Side-chain requirements for a nanobody against Massilicoli timonensis dihydrofolate reductase

This site on dihydrofolate reductase from Massilicoli timonensis posed a mixed chemical problem: a binder had to cover aromatic and aliphatic side chains on strands and loops while accommodating the charged groups around them. All structures and effects described here were predicted, and none rests on a binding measurement.

Target sequence: MIACIVCMSPNGVIGKDGVMPWHDPQELHYFKEQTMGKDILMGSVTYAHLPNPLPGRKIHVLTRHTNIIQKEAITLWSEKAAVLDRWKDSDDILMVCGGASIYEQFLPYAKRLYLSILKTNYEGDRFFPAFDEEMWELIEKRQYATFDAYQLQRKTK

Starting nanobody (VHH): QVQLQESGGGLVQAGGSLRLSCAASGTTVKSYAYGWYRQAPGKQREWVAGINFLDDTYYADFVKGRFTISRDNAKNTVFLQMNSLKPEDTAVYYCNRVGYNGPDSGYPWGKGTQVTVSS

Predicted structure:
């Protein structure tokens, strides 16, 4: 199963100049809670700009570049189709973590969306893809001081 | 073709109120998140307020407590109620869907609606 996990501003910003334009420790803790013990997928730019190591997660990087940091905990993928073949119809969960191009490629196949919306707006140059929100149902909403966290499931149709 | 049309602007004295409308065609307002933006002469367009598909609302600090975003799904319209207006609120106001308002989104901005607040 493919899921997306994202943190965005109220106007849909997910990044500026290759990084998140905010620092929110509570949202980082939420991200850790939702991804712990899971396989996670990201692009090379997102991976290069991770602020901290991600212990307890199996890291997958989708890129055509072969000179990325080669830690033994990293699995490299060159083709979207190979990732889809492994995960799309599996009982195993792949958490897609961005950036914008990676969300755009995998959101059409995602059955679950973990959406954090910050309460403060930020300007940026990368946006989460617009999607038809009527195709999704709310499973859980959590309210935090600086953001709201929504867990959404794609409706069966 | 998705189109958004802003209306309801005008000239008002400081402390007054206006209600802006954003009528949608080619889409439904309940399916997406929406935002209001404003642009004063010689300034960049800035975000004012947002409403998501669950009707949760978000406001810029400079309008918090004075403005209210809402939508009416039956009228396919997003609204901005503006109370306690100040001269610094003078701008052209625009609405747009969230996720398409980046610089290269391909989703066109409307003509906007002029709000002028006299001192």
């Amino acid at each position: 199963m493919i899921a997306c996990i994202v943190c965005m501003s109220p106007n849909g910003v997910i990044g500026k100049d290759g990084v998140m334009p905010w620092h929110d420790p509570q949202e980082l803790h939420y991200f850790k809670e939702q991804t712990m013990g899971k396989d996670i997928l990201m692009g090379s730019v997102t991976y290069a700009h991770l602020p901290n190591p991600l212990p307890g997660r199996k890291i997958h990087v989708l890129t055509r570049h072969t000179n990325i940091i080669q830690k033994e905990a990293i699995t490299l993928w060159s083709e979207k189709a190979a990732v889809l073949d492994r995960w799309k119809d599996s009982d195993d969960i792949l958490m897609v973590c961005g950036g914008a191009s990676i969300y755009e490629q995998f959101l059409p196949y995602a059955k679950r969306l973990y959406l954090s919306i910050l309460k403060t707006n930020y300007e940026g140059d990368r946006f989460f893809p617009a999607f038809d929100e009527e195709m999704w149902e709310l499973i859980e909403k959590r309210q935090y001081a600086t953001f709201d966290a929504y867990q959404l499931q794609r409706k069966t149709k | 073709q998705v189109q958004l049309q802003e209306s309801g602007g005008g000239l008002v004295q400081a402390g007054g109120s206006l209600r802006l409308s954003c009528a949608a065609s080619g889409t439904t307002v309940k399916s997406y998140a929406y935002g209001w933006y404003r642009q004063a002469p010689g300034k960049q367009r800035e975000w004012v307020a947002g409403i998501n598909f669950l009707d949760d609302t978000y406001y810029a600090d400079f309008v918090k407590g004075r403005f209210t975003i809402s939508r009416d799904n039956a009228k396919n319209t997003v609204f901005l109620q503006m109370n306690s207006l100040k001269p610094e609120d003078t701008a052209v106001y625009y609405c747009n869907r969230v996720g398409y308002n980046g610089p290269d989104s391909g989703y066109p901005w409307g003509k906007g609606t002029q709000v002028t607040v006299s001192s």

Residues were numbered sequentially along each chain, not by an antibody scheme. At the start, the binder's CDR2 residues F53, L54, D56 and Y58 met a target surface that included I117, L138, K141, Y150 and L152. CDR1 lay by target D132 and E134, and CDR3 by target N11 and A130. Each step mutated the current lead and was compared with it.

Step 1, N101G in CDR3, made the nanobody less likely to bind, by the model. Both asparagine and glycine only grazed target F127, so the contacts did not explain the decline. The mutation was dropped.

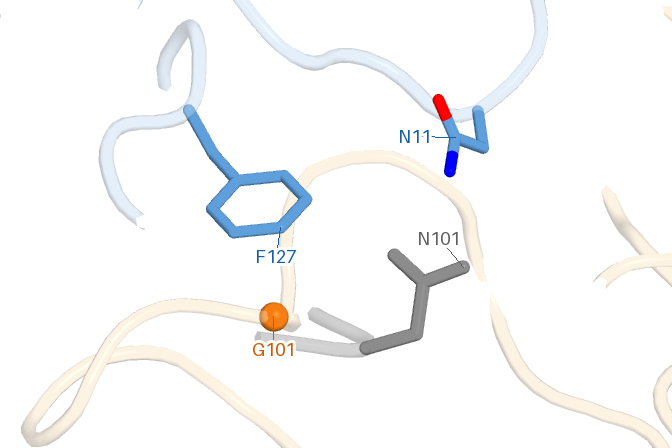
N101G near target N11 and F127, with the old side chain gray, the new one orange and target residues blue. Throughout, dashed lines are the polar contacts of just the one model drawn; the description keeps to bonds found in a majority of the models.

Step 2, G99P in CDR3, raised the modelled likelihood of binding. Proline, like glycine, touched the target only lightly, but its neighbours changed: binder N101 formed a backbone-to-backbone hydrogen bond with target F128, and binder F53 and Y100 packed against target F131, while binder Y32 left target D132. Proline restricts the backbone and may have held CDR3 in a shape suited to this target loop. This design became the current lead.

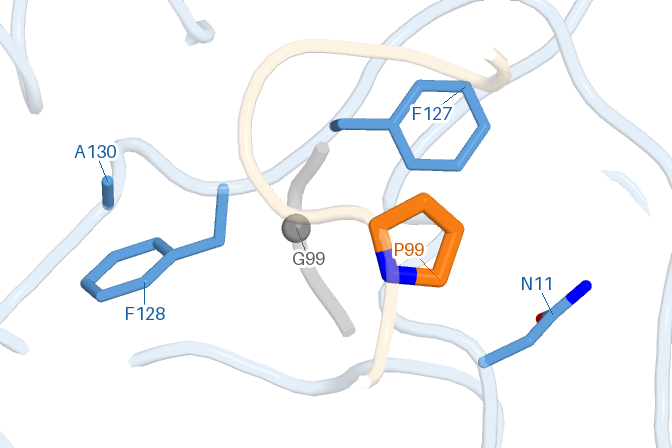
G99P with target N11, F127, F128 and A130.

With Y100W in step 3, the model judged binding less likely. The CDR3 tyrosine had rested against target G12, A130 and F131, whereas tryptophan merely brushed F127 in a shifted pose. Binder R97 gained a hydrogen bond to the target F131 backbone, but binder N52 and N101 lost contacts. The larger ring probably did not fit the tyrosine's space, and Y100 stayed.

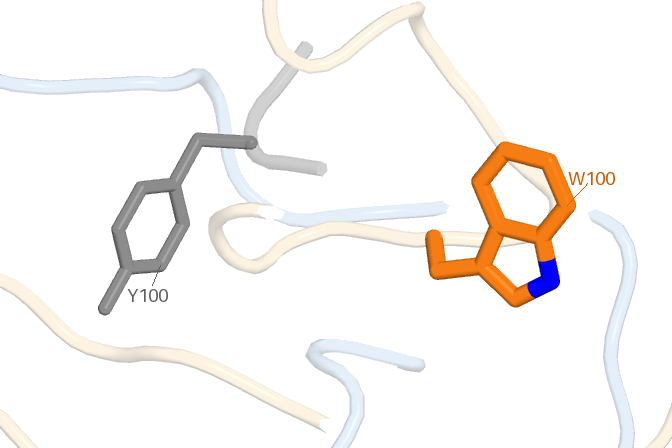
Y100W, with the old binder laid onto the new pose and no target residue close enough to draw.

Step 4, Y34W in CDR1, left the nanobody far less likely to bind, by the model. Tyrosine had made no consistent target contact, yet with tryptophan no reliable pose emerged. The added bulk may have disturbed the binder's own loop packing, though the contacts could not establish this. Tyrosine was retained.

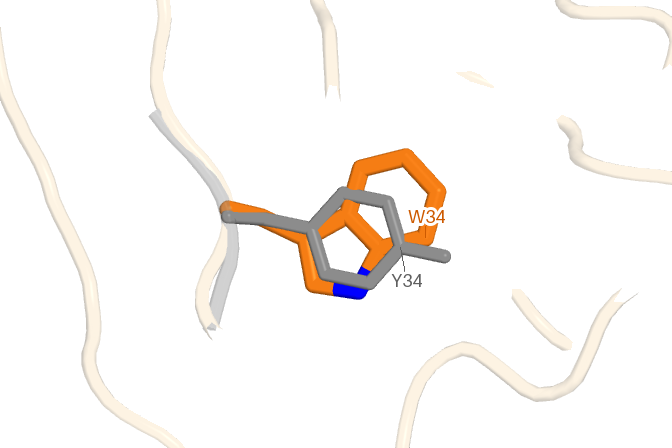
Y34W, with no target residue close enough to draw.

Step 5 applied N101G to the lead containing P99, and predicted binding became more likely. Glycine kept the backbone hydrogen bond to target F128 while giving up asparagine's contacts with P129 and A130. Binder Y100 exchanged target A130 for M8 and E133, and binder Y32 hydrogen-bonded to target D132. The opposite result in step 1 suggested that removing this side chain helped only once P99 had positioned the loop. G99P/N101G became the current lead.

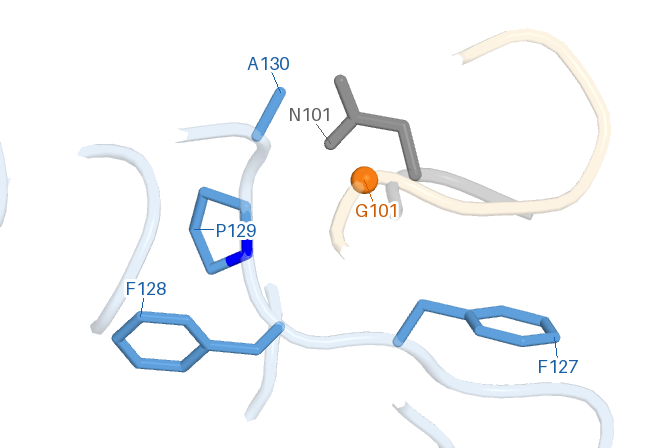
N101G with target F127, F128, P129 and A130.

In step 6, V98N in CDR3 lowered the predicted chance of binding. Valine had packed against target N11, whereas asparagine found no lasting partner. A compact, branched side chain apparently suited this spot better than an amide, despite the polar target residue, and valine was kept.

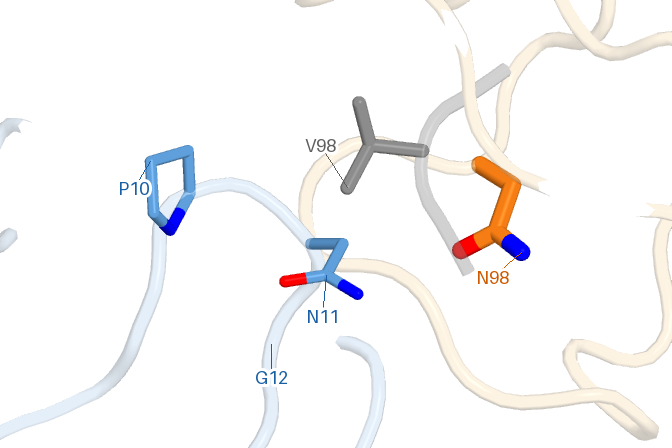
V98N with target P10, N11 and G12.

L54F in CDR2, step 7, gave a design less likely to bind, by the model. Phenylalanine preserved leucine's packing on target L138 and Y150 and also reached L152. Wider contact therefore brought no benefit, perhaps because the rigid ring fitted this hydrophobic patch less well. The lead was unchanged.

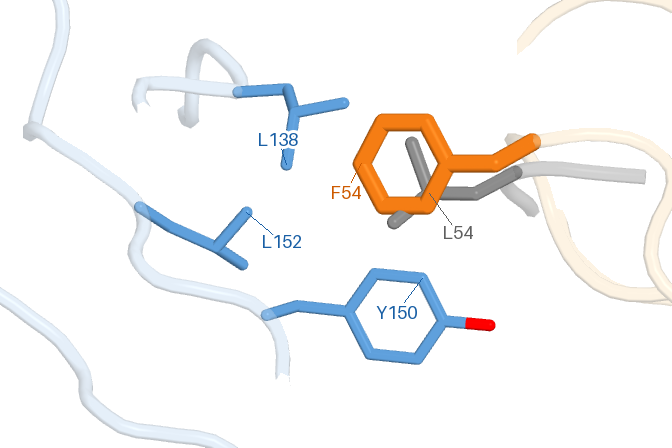
L54F with target L138, Y150 and L152.

Step 8, L54T, also reduced the modelled likelihood of binding. The shorter, more polar threonine touched target Y150 but no longer reached L138. Together, the two substitutions suggested that the patch preferred a medium-sized aliphatic side chain, and leucine remained.

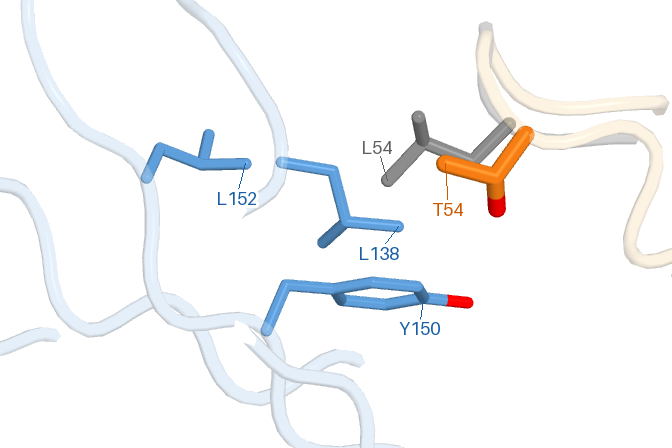
L54T with target L138, Y150 and L152.

After F53Y in CDR2, step 9, the model considered binding far less likely. Phenylalanine had packed against target L115, E133 and L152. Tyrosine lay elsewhere in an altered pose, against target N11 and F127 and hydrogen-bonded to the backbone of Y122 and G124, and binder Y32 lost its bond to target D132. The original, largely nonpolar site probably could not accommodate a hydroxyl. The mutation was discarded.

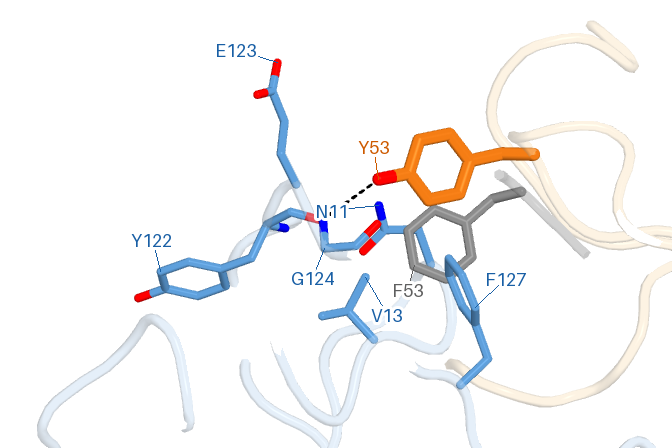
F53Y with target N11, V13, Y122, E123, G124 and F127, the old binder laid onto the new pose.

Step 10, Y32K in CDR1, made the nanobody more likely to bind, by the model. Tyrosine had hydrogen-bonded to target D132 and lain against E133 and E134; lysine instead formed a salt bridge with E134. Binder S31 lost its contact with that glutamate, and binder Y100 regained target A130. A positive charge plausibly complemented this acidic stretch. G99P/N101G/Y32K became the current lead.

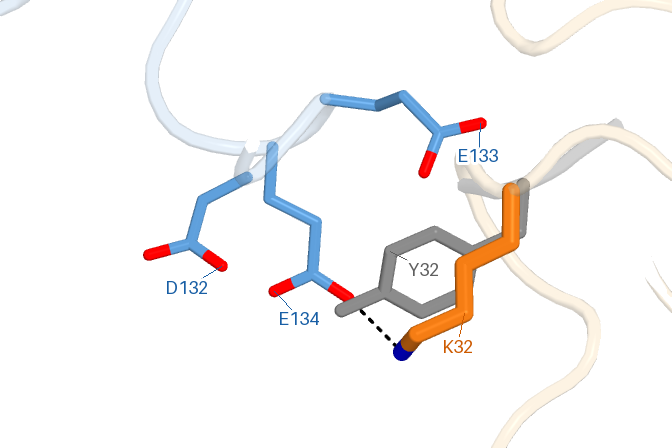
Y32K with target D132, E133 and E134.

Y59K in CDR2, step 11, left the predicted chance of binding about the same. Either residue only skimmed target K119, consistent with a peripheral position. Binder S31 and Y100 picked up contacts with target E134 and F128, respectively, without evident benefit, and the mutation was not adopted.

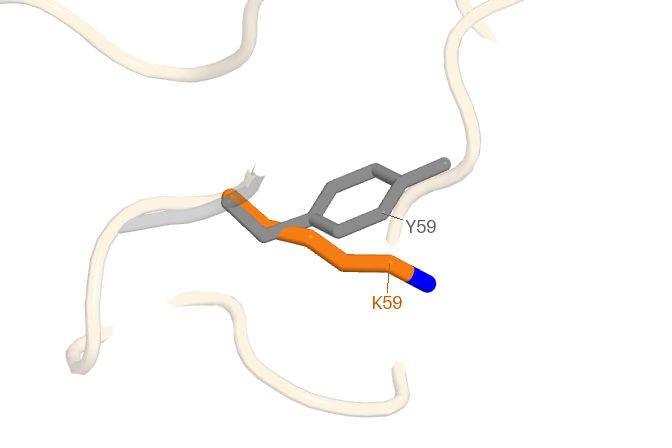
Y59K, with no target residue close enough to draw.

In step 12, G101P sharply reduced the modelled likelihood of binding. The backbone hydrogen bond to target F128 disappeared, and proline only brushed A130. The pose shifted, separating binder N52 from target I117 and binder F53 from target L115 and F131. Proline lacks an amide hydrogen and constrains the backbone, either of which could have broken the pairing that asparagine and glycine both allowed. Glycine stayed.

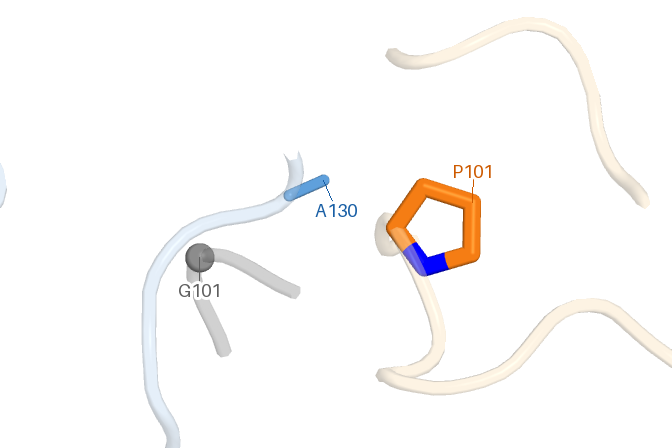
G101P with target A130, the old binder laid onto the new pose.

Step 13, R97K in CDR3, produced a design about as likely to bind as the lead, by the model. Arginine's salt bridge with target E133 was lost, as was that between binder K32 and target E134. Neither pair therefore seemed essential, and the gain in step 10 may have owed more to overall charge or to removing tyrosine than to one bridge. Arginine was kept.

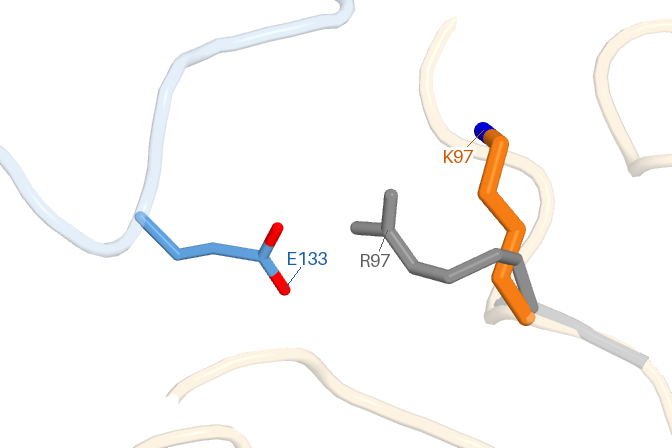
R97K with target E133.

The predicted likelihood of binding hardly moved with K30V in CDR1, step 14. Lysine had been at the fringe of target E134, and valine made no persistent contact, while binder S31 returned to that glutamate. The position appeared to contribute little, and the lead stood.

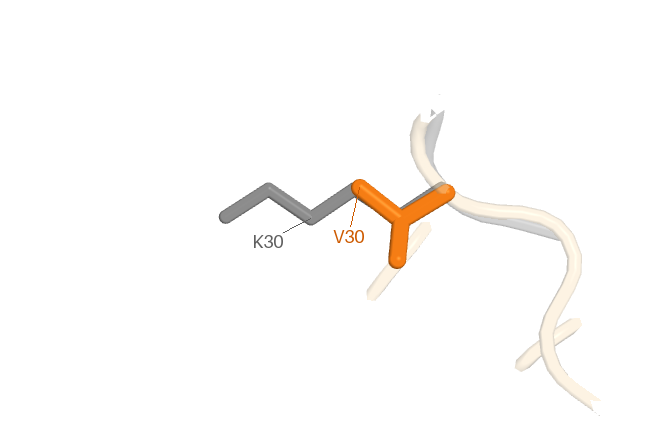
K30V, with no target residue close enough to draw.

Step 15, P99I, made binding far less likely, by the model. In the current lead, proline packed against target F127; isoleucine lay against A130 instead. Since proline had also outperformed glycine, its ring and backbone constraint probably mattered more than hydrophobic bulk. P99 was retained.

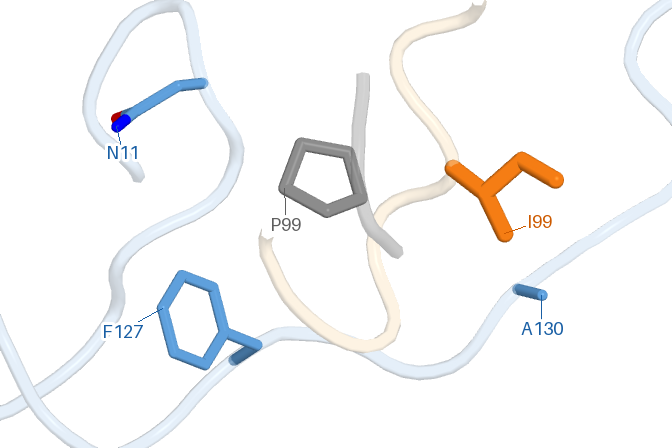
P99I with target N11, F127 and A130.

With P103I in CDR3, step 16, the model found binding neither more nor less likely. Both residues packed against target F127, and binder S31 again reached target E134. Here a nonpolar side chain apparently sufficed without proline's rigidity. The mutation was not carried forward.

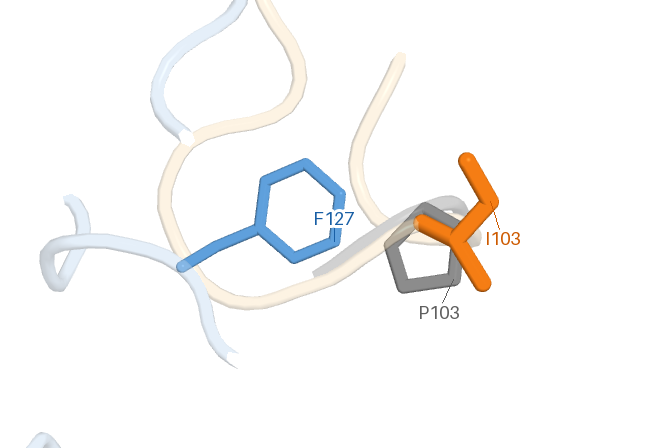
P103I with target F127.

Step 17, V98T, had no appreciable effect on the predicted chance of binding. Threonine preserved the packing on target N11, and binder Y58 added a contact with target L118. Unlike asparagine, threonine shares valine's branched shape, suggesting that shape mattered more than polarity here. Valine remained.

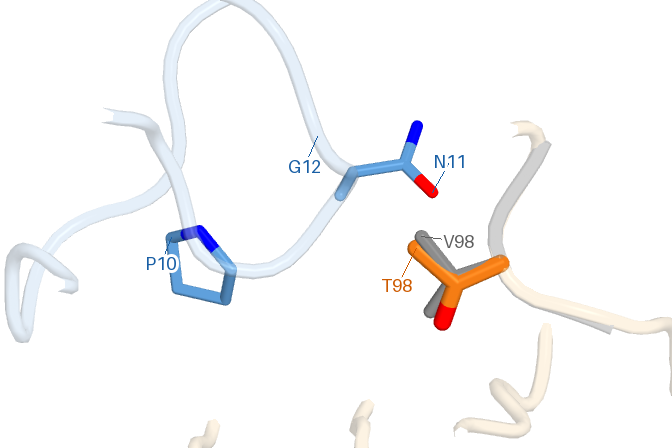
V98T with target P10, N11 and G12.

The best design overall was the lead from step 10, Y32K/G99P/N101G. By the model, it was far more likely to bind than the starting nanobody, and its interface was predicted with confidence.

Final sequence: QVQLQESGGGLVQAGGSLRLSCAASGTTVKSKAYGWYRQAPGKQREWVAGINFLDDTYYADFVKGRFTISRDNAKNTVFLQMNSLKPEDTAVYYCNRVPYGGPDSGYPWGKGTQVTVSS

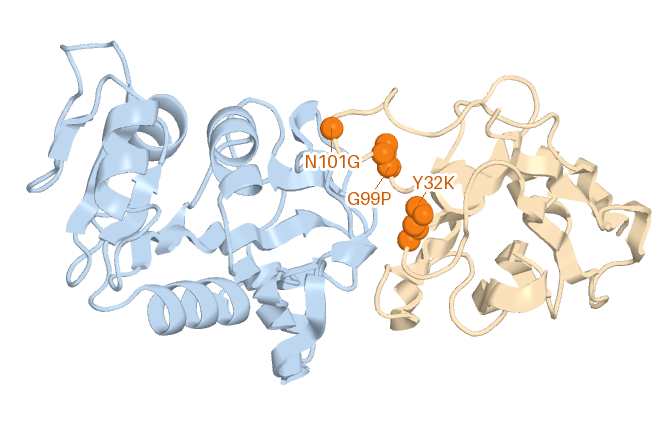
The final complex, with the target pale blue, the binder pale orange and side chains that differ from the start as orange spheres.

For this target, the predictions favored hydrophobic side chains of closely matched size: binder F53 against target L115, F131 and L152, binder L54 against target L138 and Y150, and binder Y100 against target M8, G12, A130 and F131. In CDR3 they favored valine or threonine at 98 beside target N11, proline at 99 against target F127, and, given that proline, glycine at 101 pairing with the target F128 backbone. Lysine at binder 32 suited the acidic stretch around target E134, although its salt bridge appeared dispensable. Binder W47, N52, D56 and Y58 also carried the interface, the last three hydrogen-bonding to target Y150 and D56 pairing with target K141, but none was varied. Binder positions 30, 59, 97 and 103 tolerated the substitutions tried. The predictions argued most strongly against tryptophan at 34, a hydroxyl on the ring at 53, isoleucine at 99 and proline at 101, and also against tryptophan at 100, asparagine at 98, and phenylalanine or threonine at 54.